# A nanobody against a coiled-coil-helix protein, mutation by mutation

The surface we are looking at is mostly helical, with a loop near the end of the chain, and it mixes charged, polar and hydrophobic side chains. It belongs to our target, an arthropod coiled-coil-helix-coiled-coil-helix domain-containing protein 7, or possibly one domain of it. Our binder is a nanobody of 124 residues.

The target: MSVTRESLRNSKELENNPCLKEQKLSFKCLDHNAYDAEKCEVFFQNYKNCKDFWSKVQKDRRRAGKTPLLPPLSERDAIKAEYMKTKPNQ

The starting nanobody: DVQLVESGGGLVHPGGSLRLSCAASGRISSTYDMGWFRQAPGKDREFVAAILWKSGNTYYADSVQGRFTISRDNDKNSVYLQMNSLKPEDTAVYYCAATRGRGFQLTSDFKDYWGRGTQVTVSS

The two are predicted to dock like this:
């Protein structure tokens, strides 16, 4: 019961935040390094790069008339692979 | 045009050490974030270590923290990975990678340049 409810909550968080893993890694780094932000710089930039990427994806989808603007979980890996081939120009 | 060439791989017994080198053409080690990634057969390429070009700060995957050390020598335009206390689970092809800007530094996504890889085998 509790495991099922936790799984549903995690799925909902991922659906709304495509950078959840990157965000949690940044917080974990701060916790493990006594909040020394200098030691966590790459994690912060990794999170920012993730946010910038999905922001560009959403802008492209709006221009193409696609919904939902934030792609569903099942499509995200394919979308990342396509952008890697051409690298987004924003 | 940038090329990355890894060297220093080989066969070593568990608990042993190896030092990998990544030689770059151009001034890449002082203008790009550099990293090491590895790929075991049948698995995805995974992050091992990174060094940021501007700050020089270093970062490691949990599985190698405390055993591996990334460093650079900007005069030789090279990046190194000192691997100590090697385990069979460290067996993989190790790749040097460089990125500027737009990518995820802790993933294989968005890397501008990759080396050809060097094999590391840890076996009895």
């Amino acid at each position: 019961m509790s495991v099922t409810r936790e799984s549903l909550r995690n799925s909902k968080e991922l659906e709304n935040n495509p950078c959840l893993k990157e965000q949690k890694l940044s917080f974990k780094c701060l916790d493990h390094n006594a909040y020394d932000a200098e030691k966590c710089e790459v994690f912060f930039q990794n999170y920012k790069n993730c946010k910038d990427f999905w922001s560009k994806v959403q802008k492209d989808r709006r221009r193409a008339g696609k919904t939902p603007l934030l792609p569903p979980l099942s499509e995200r890996d394919a979308i990342k692979a396509e952008y890697m081939k051409t690298k987004p120009n924003q | 045009d940038v090329q990355l060439v890894e060297s220093g791989g080989g066969l070593v017994h568990p608990g042993g050490s190896l030092r990998l080198s990544c030689a770059a053409s151009g001034r890449i080690s002082s203008t790009y974030d550099m990293g090491w990634f590895r790929q075991a057969p049948g698995k995805d390429r995974e992050f091992v270590a990174a060094i940021l070009w501007k700050s020089g700060n270093t970062y490691y995957a949990d599985s190698v923290q405390g055993r591996f050390t990334i460093s650079r020598d900007n005069d030789k335009n090279s990046v190194y990975l000192q691997m100590n206390s090697l385990k069979p689970e460290d067996t993989a092809v190790y790749y040097c990678a460089a990125t500027r800007g737009r990518g995820f530094q802790l993933t294989s996504d968005f890397k501008d340049y990759w080396g050809r890889g060097t094999q590391v085998t840890v076996s009895s």

Every structure and every effect on binding here is computed, not measured. Residues are numbered sequentially along each chain, without an antibody numbering scheme. Mutations are always in the binder, and each variant is built on and compared with the best design so far, which we call the reference.

## 1. L106M/D112Y

With L106M/D112Y, computed binding goes down. In CDR3, a branched leucine becomes a flexible methionine and an acid becomes an aromatic. The model cannot place either this variant or the starting design reliably on the target, so we have no contacts to interpret.

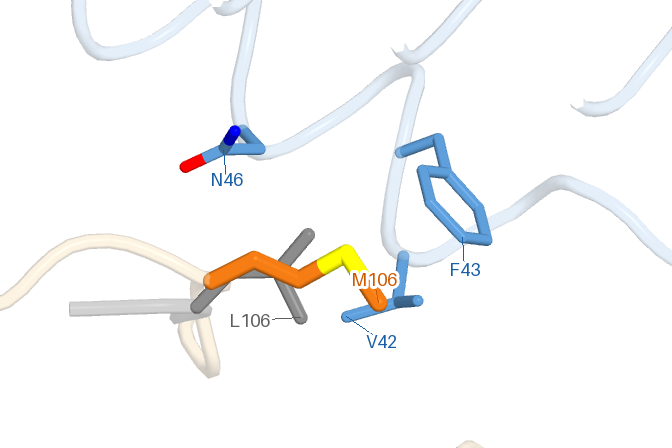
L106M near target Val42, Phe43 and Asn46, with the old side chain gray, the new one orange and target residues blue. Dashes in these pictures mark polar contacts in a single prediction; the description keeps to bonds found in a majority of the models.

## 2. G103E/D112Y

G103E/D112Y underperforms in silico. The tyrosine now comes with a glutamate in place of a flexible CDR3 glycine, moving a negative charge along the loop. The placement stays uncertain, and we cannot separate the two effects.

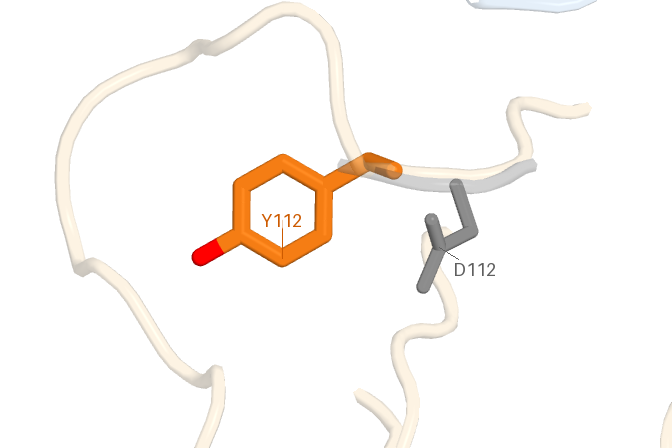
D112Y, with the old binder laid onto the new pose and no target residue close enough to draw.

## 3. F110M

F110M leaves computed binding about where it was. This CDR3 position stays hydrophobic, trading a rigid ring for a pliable chain. No dependable pose emerges, and we keep the starting design.

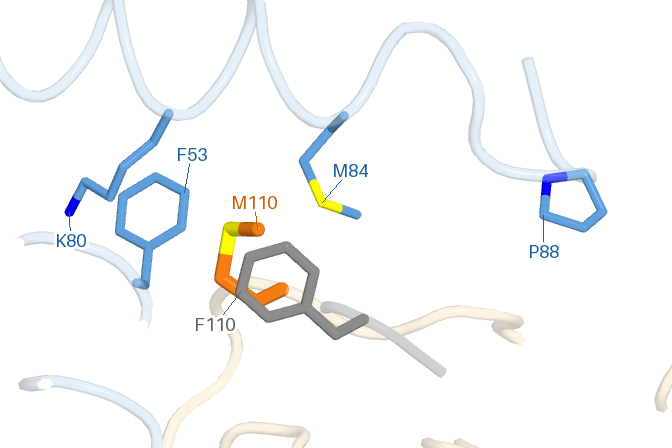
F110M with target Phe53, Lys80, Met84 and Pro88.

## 4. G103T

G103T is less likely to bind, by the model. A branched threonine restricts the backbone more than glycine does, but without a trustworthy complex we cannot say whether that is the cause.

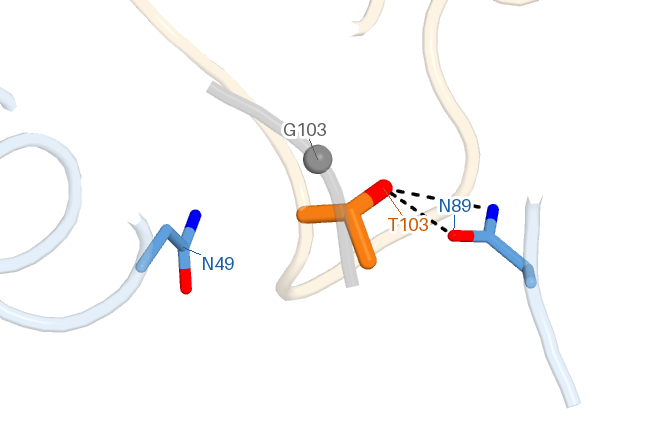
G103T with target Asn49 and Asn89.

## 5. Q105R/L106M

Computed binding falls with Q105R/L106M. These CDR3 neighbors add a positive charge and reshape a hydrophobic side chain. Both variants carrying binder Met106 have lost ground, though neither tests it alone or gives reliable contacts.

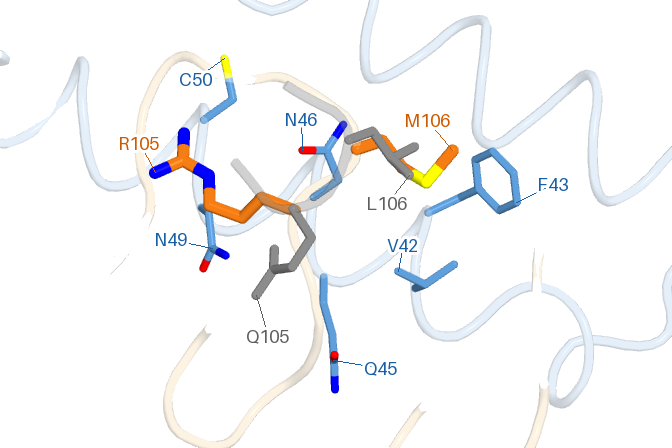
Q105R/L106M with target Val42, Phe43, Gln45, Asn46, Asn49 and Cys50.

## 6. F110M/D112Y

F110M/D112Y underperforms the reference in silico. Since F110M alone makes little difference, suspicion falls on the tyrosine, at least in this background. The docking is too uncertain to tell us why.

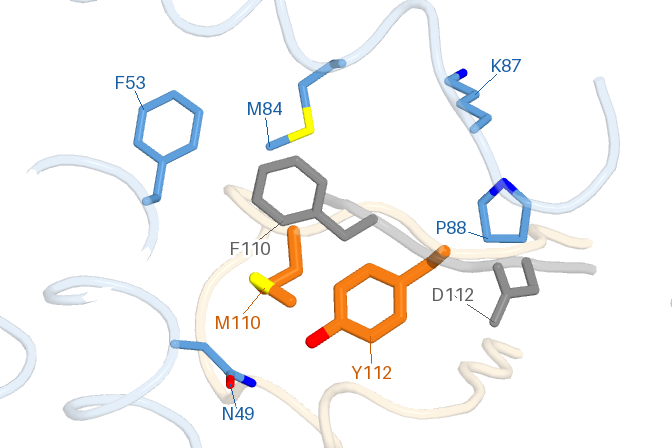
F110M/D112Y with target Asn49, Phe53, Met84, Lys87 and Pro88.

## 7. Y59F/F104Y

The model finds Y59F/F104Y less likely to bind. A hydroxyl leaves CDR2 and another appears in CDR3, while both positions keep their bulky rings. The binder still has no settled position.

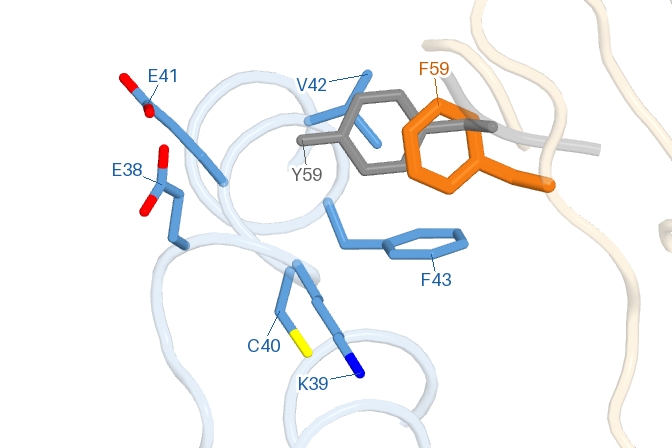
Y59F with target residues Glu38 through Phe43.

## 8. S55D

S55D lowers computed binding. It turns a small, neutral CDR2 side chain into an acid. Here we know which mutation is responsible, but the unresolved pose offers no mechanism.

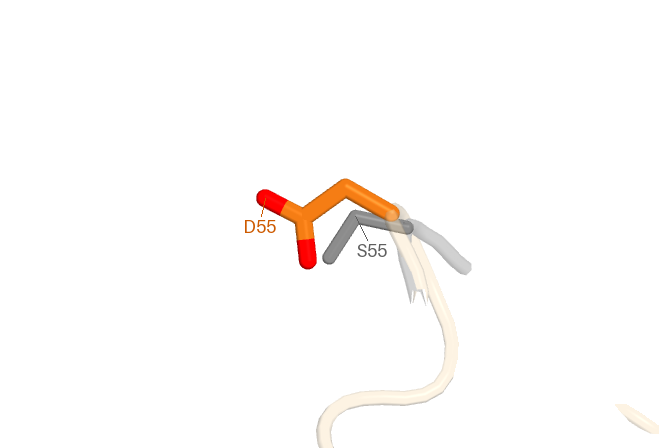
S55D, with the old binder laid onto the new pose and no target residue within drawing range.

## 9. S55I/G101Y

S55I/G101Y also underperforms in silico. It adds hydrophobic bulk to both CDR2 and CDR3, and the extra surface produces no convincing interface.

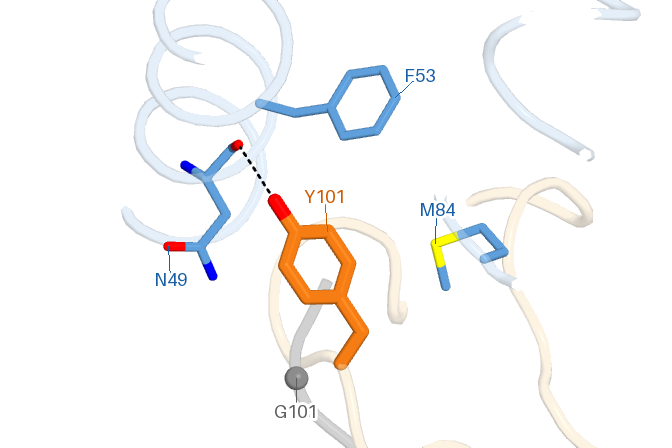
G101Y with target Asn49, Phe53 and Met84, the old binder laid onto the new pose.

## 10. L52M/G101S

For L52M/G101S, computed binding goes down. These are gentler substitutions, a hydrophobic swap in CDR2 and a small polar side chain in CDR3. Again no reliable contacts explain the result, and the starting design remains our reference.

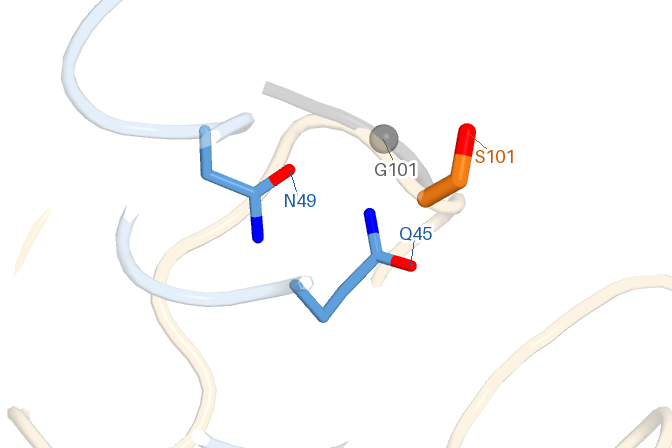
G101S with target Gln45 and Asn49, the old binder laid onto the new pose.

## 11. Y59G/F110M

Y59G/F110M is far more likely to bind, by the model, and becomes the reference. We now have a well-defined complex. Binder Met110 nestles against target Phe53, Met84 and Lys80, whose long aliphatic stem can serve as a hydrophobic surface. Binder Gly59 just grazes target Val42.

F110M alone changed little, so the gain appears to need Y59G, by itself or together with the methionine. A plausible reading is that the tyrosine ring was in the way, and removing it lets CDR2 approach the target helix.

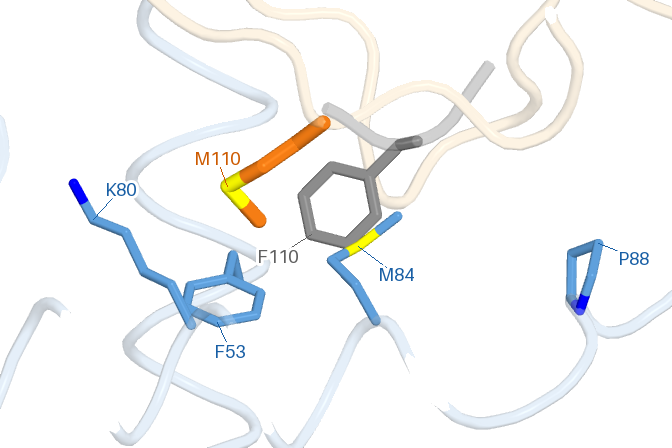
F110M with target Phe53, Lys80, Met84 and Pro88.

## 12. Q105R

With Q105R, computed binding holds roughly level. Binder Gln105 has a backbone hydrogen bond to target Asn46. The arginine also hydrogen-bonds to Asn46, forms a salt bridge with target Glu22, and lies against target Asn49 and Cys50. Binder Arg102 gains a backbone hydrogen bond to Asn49 too.

Why do richer contacts bring no gain? They alone don't tell us, though burying a charge and ordering a long side chain both have costs. We keep the glutamine.

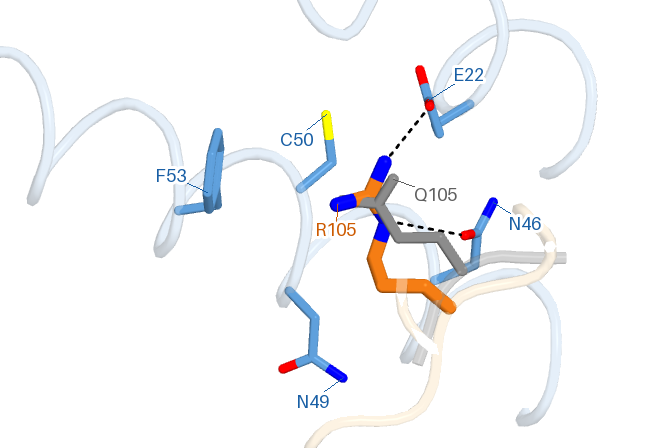
Q105R with target Glu22, Asn46, Asn49, Cys50 and Phe53.

## 13. G103E

G103E outperforms the reference in silico and is carried forward. Where the binder's glycine had no steady contact, glutamate reaches target Lys87 and forms a salt bridge. Nearby, binder Gln105 gives up its backbone hydrogen bond to target Asn46 and settles against target Asn49.

The charge pairing probably helps, although the loop's rearrangement may also contribute.

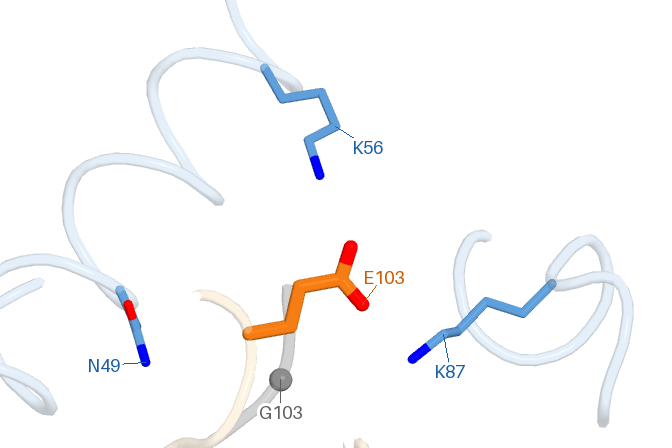
G103E with target Asn49, Lys56 and Lys87.

## 14. K111I/D112Y

Computed binding goes up with K111I/D112Y, giving us a new reference. Binder Lys111 had no lasting contact, and the isoleucine only brushes target Met84. Binder Asp112 had a salt bridge with target Lys87, whereas the tyrosine spreads over target Met84, Lys87 and Pro88. Methionine, proline and a lysine stem make a good bed for an aromatic ring.

Other contacts shift as well. Binder Glu103 loses its bridge to Lys87, and binder Thr107 leaves target Lys21 and Glu22. Binder Asp109 now leans on target Lys80 and forms a salt bridge with it, while coming close to the like-charged target Asp77.

The tyrosine has the more obvious role, but we cannot credit it alone. Notice that every earlier variant containing D112Y did worse, which suggests that its value depends on the rest of the binder.

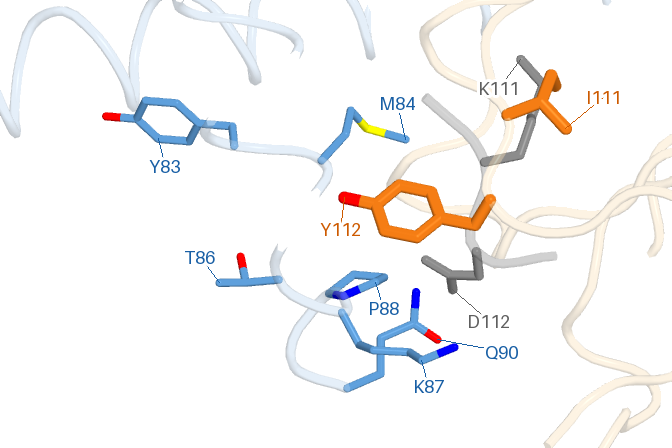
K111I/D112Y with target Tyr83, Met84, Thr86, Lys87, Pro88 and Gln90.

## 15. N57G/G59S

N57G/G59S is less likely to bind, by the model. In CDR2, binder Asn57 hydrogen-bonds to target Glu41, and a glycine there keeps only faint contact with Glu41 and Val42. Binder Ser59 does more than the glycine it replaces, pressing against target Val42 and Phe43 and hydrogen-bonding to the backbone of target Lys39 and Val42. Binder Asp109 no longer rests against target Lys80.

Losing the bond to Glu41 may outweigh the serine's gains, or even serine may crowd this spot. We keep neither mutation.

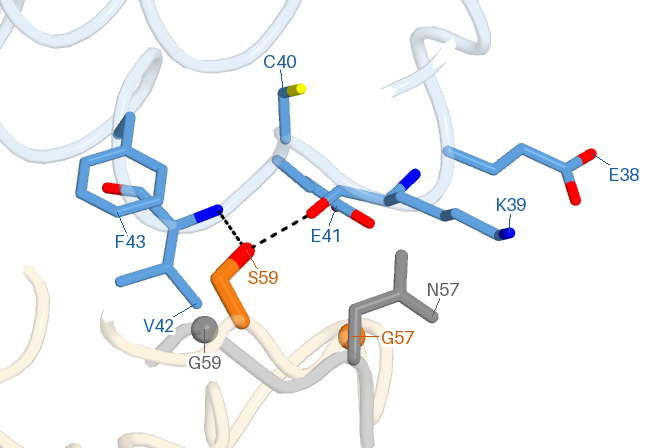
N57G/G59S with target residues Glu38 through Phe43.

## 16. A50G/G59I

A50G/G59I sends computed binding sharply down. In the reference, binder Ala50 skims target Val42, and binder Gly59 skims Val42 and Phe43. After the changes, the model can no longer settle on a complex. Isoleucine may be too large for so close an approach, though removing the alanine's methyl could also matter.

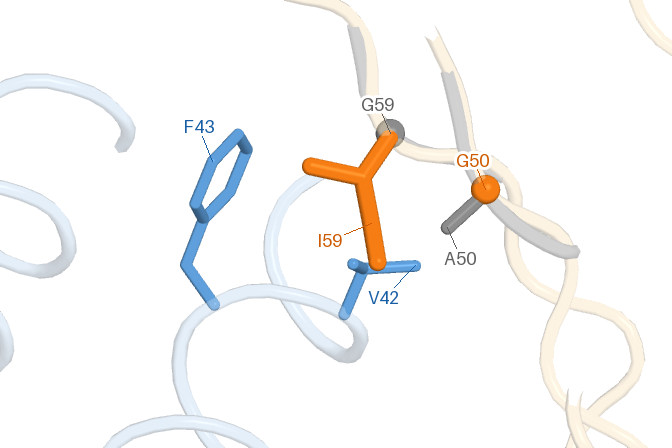
A50G/G59I with target Val42 and Phe43, the variant laid onto the earlier design's pose.

## 17. G59V/D109E

G59V/D109E underperforms by a wide margin in silico, and the defined pose disappears again. Glutamate keeps the charge of binder Asp109, but its extra length could upset a position that pairs with target Lys80 right beside target Asp77.

Valine, like isoleucine, puts a branched side chain at binder position 59. Neither is tested alone, but tyrosine, phenylalanine, isoleucine and valine there all go with an uncertain pose, while glycine and serine allow a defined one. That suggests very little room beside target Val42.

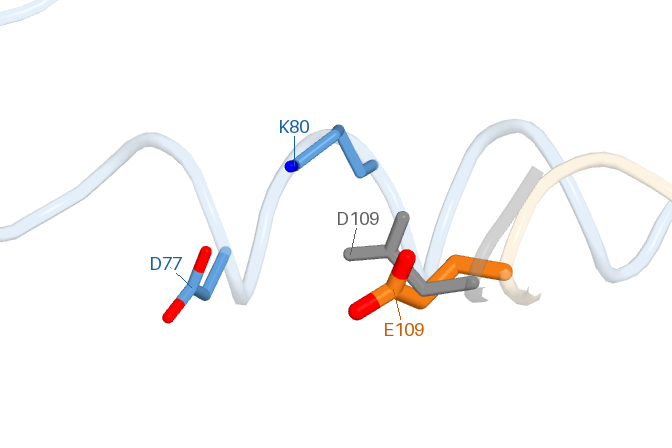
D109E with target Asp77 and Lys80, the variant laid onto the earlier design's pose.

## 18. S55D/L106Y

S55D/L106Y is far less likely to bind, by the model. Binder Ser55 hydrogen-bonds to target Glu41. The aspartate makes no steady contact, and binder Asn57 loses its bond to Glu41 as well. Repulsion between the acids is a reasonable inference, and S55D also did worse alone.

Binder Leu106 sits against target Val42, Phe43 and Asn46. Tyrosine keeps the backbone hydrogen bond to Asn46 but trades Val42 for target Leu25. Binder Thr107 gains contact with target Glu22, and binder Asp109 loses its packing against target Lys80. Either mutation could contribute to the drop.

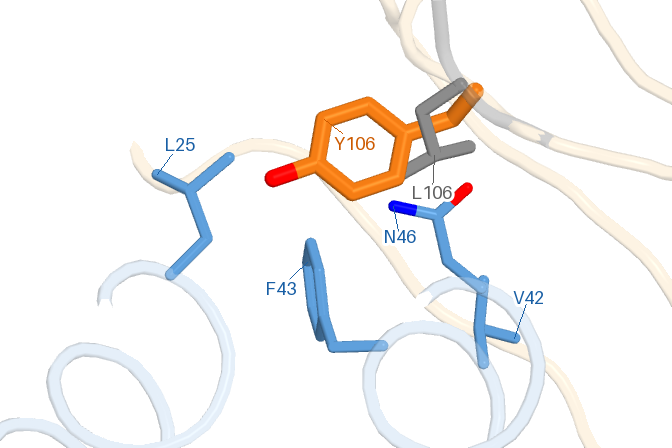
L106Y with target Leu25, Val42, Phe43 and Asn46.

## 19. T58S/L106F

Computed binding declines with T58S/L106F. Serine at binder position 58 keeps threonine's light touch on target Lys39 and Val42, and binder Phe106 keeps all of leucine's partners. Binder Thr107 gains contact with target Glu22 and a hydrogen bond to target Asn46, and binder Tyr112 adds a backbone hydrogen bond to target Lys87. Binder Asp109 moves away from target Asp77 and stops packing against target Lys80.

These contacts do not clearly explain the loss. Both aromatic variants at position 106 shift Thr107 and Asp109, so a ring may nudge CDR3 out of its preferred fit.

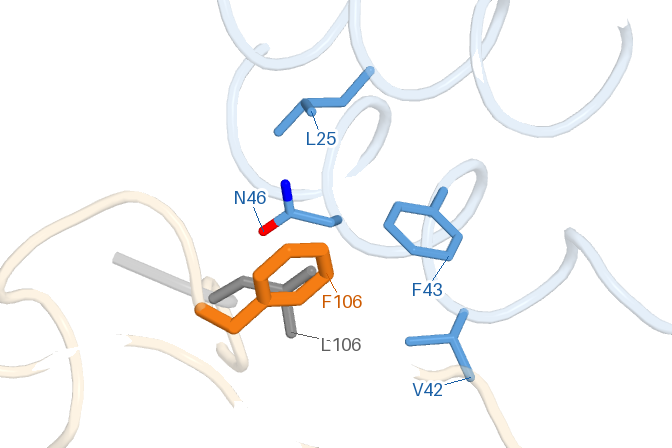
L106F with target Leu25, Val42, Phe43 and Asn46.

## The resulting design

The best design is variant 14, carrying Y59G/G103E/F110M/K111I/D112Y. It far outperforms the start in silico and has a confidently predicted interface.

Its sequence: DVQLVESGGGLVHPGGSLRLSCAASGRISSTYDMGWFRQAPGKDREFVAAILWKSGNTGYADSVQGRFTISRDNDKNSVYLQMNSLKPEDTAVYYCAATRGREFQLTSDMIYYWGRGTQVTVSS

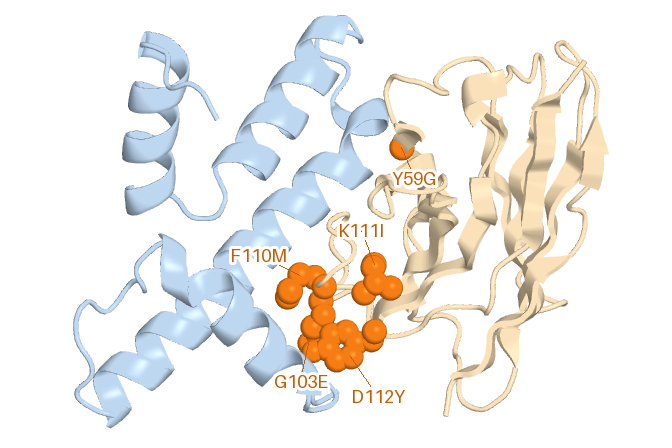
The whole final complex, with the target pale blue, the binder pale orange and side chains that differ from the start as orange spheres.

## What this target wants from a binder

The predictions favor covering two hydrophobic patches. At target Val42 and Phe43, binder Leu106 meets both residues, CDR2 Leu52 meets Val42, and framework Phe47 meets Phe43. Binder position 59 fares best there as glycine. At the other patch, a flexible Met110 fits target Phe53, Lys80 and Met84, while an aromatic Tyr112, introduced alongside Ile111, covers target Met84, Lys87 and Pro88.

Polar contacts complete the modelled interface. Target Glu41 takes neutral hydrogen-bond donors, binder Ser55 and Asn57. Target Asn46 bonds to the backbone of binder Leu106, and target Asn49 to that of binder Gly101 and Phe104. Target Lys28 and Lys80 pair with acids, binder Asp62 and Asp109. Binder Glu103 improves computed binding when introduced, although its salt bridge does not persist.

The predictions argue against an acid at binder position 55, facing target Glu41. More tentatively, because these mutations come in pairs, they disfavor bulk at position 59, replacing Leu106, removing the Asn57 side chain and lengthening Asp109. Above all, they favor leaving CDR2 room to approach the helix, since additional contacts alone do not ensure better computed binding.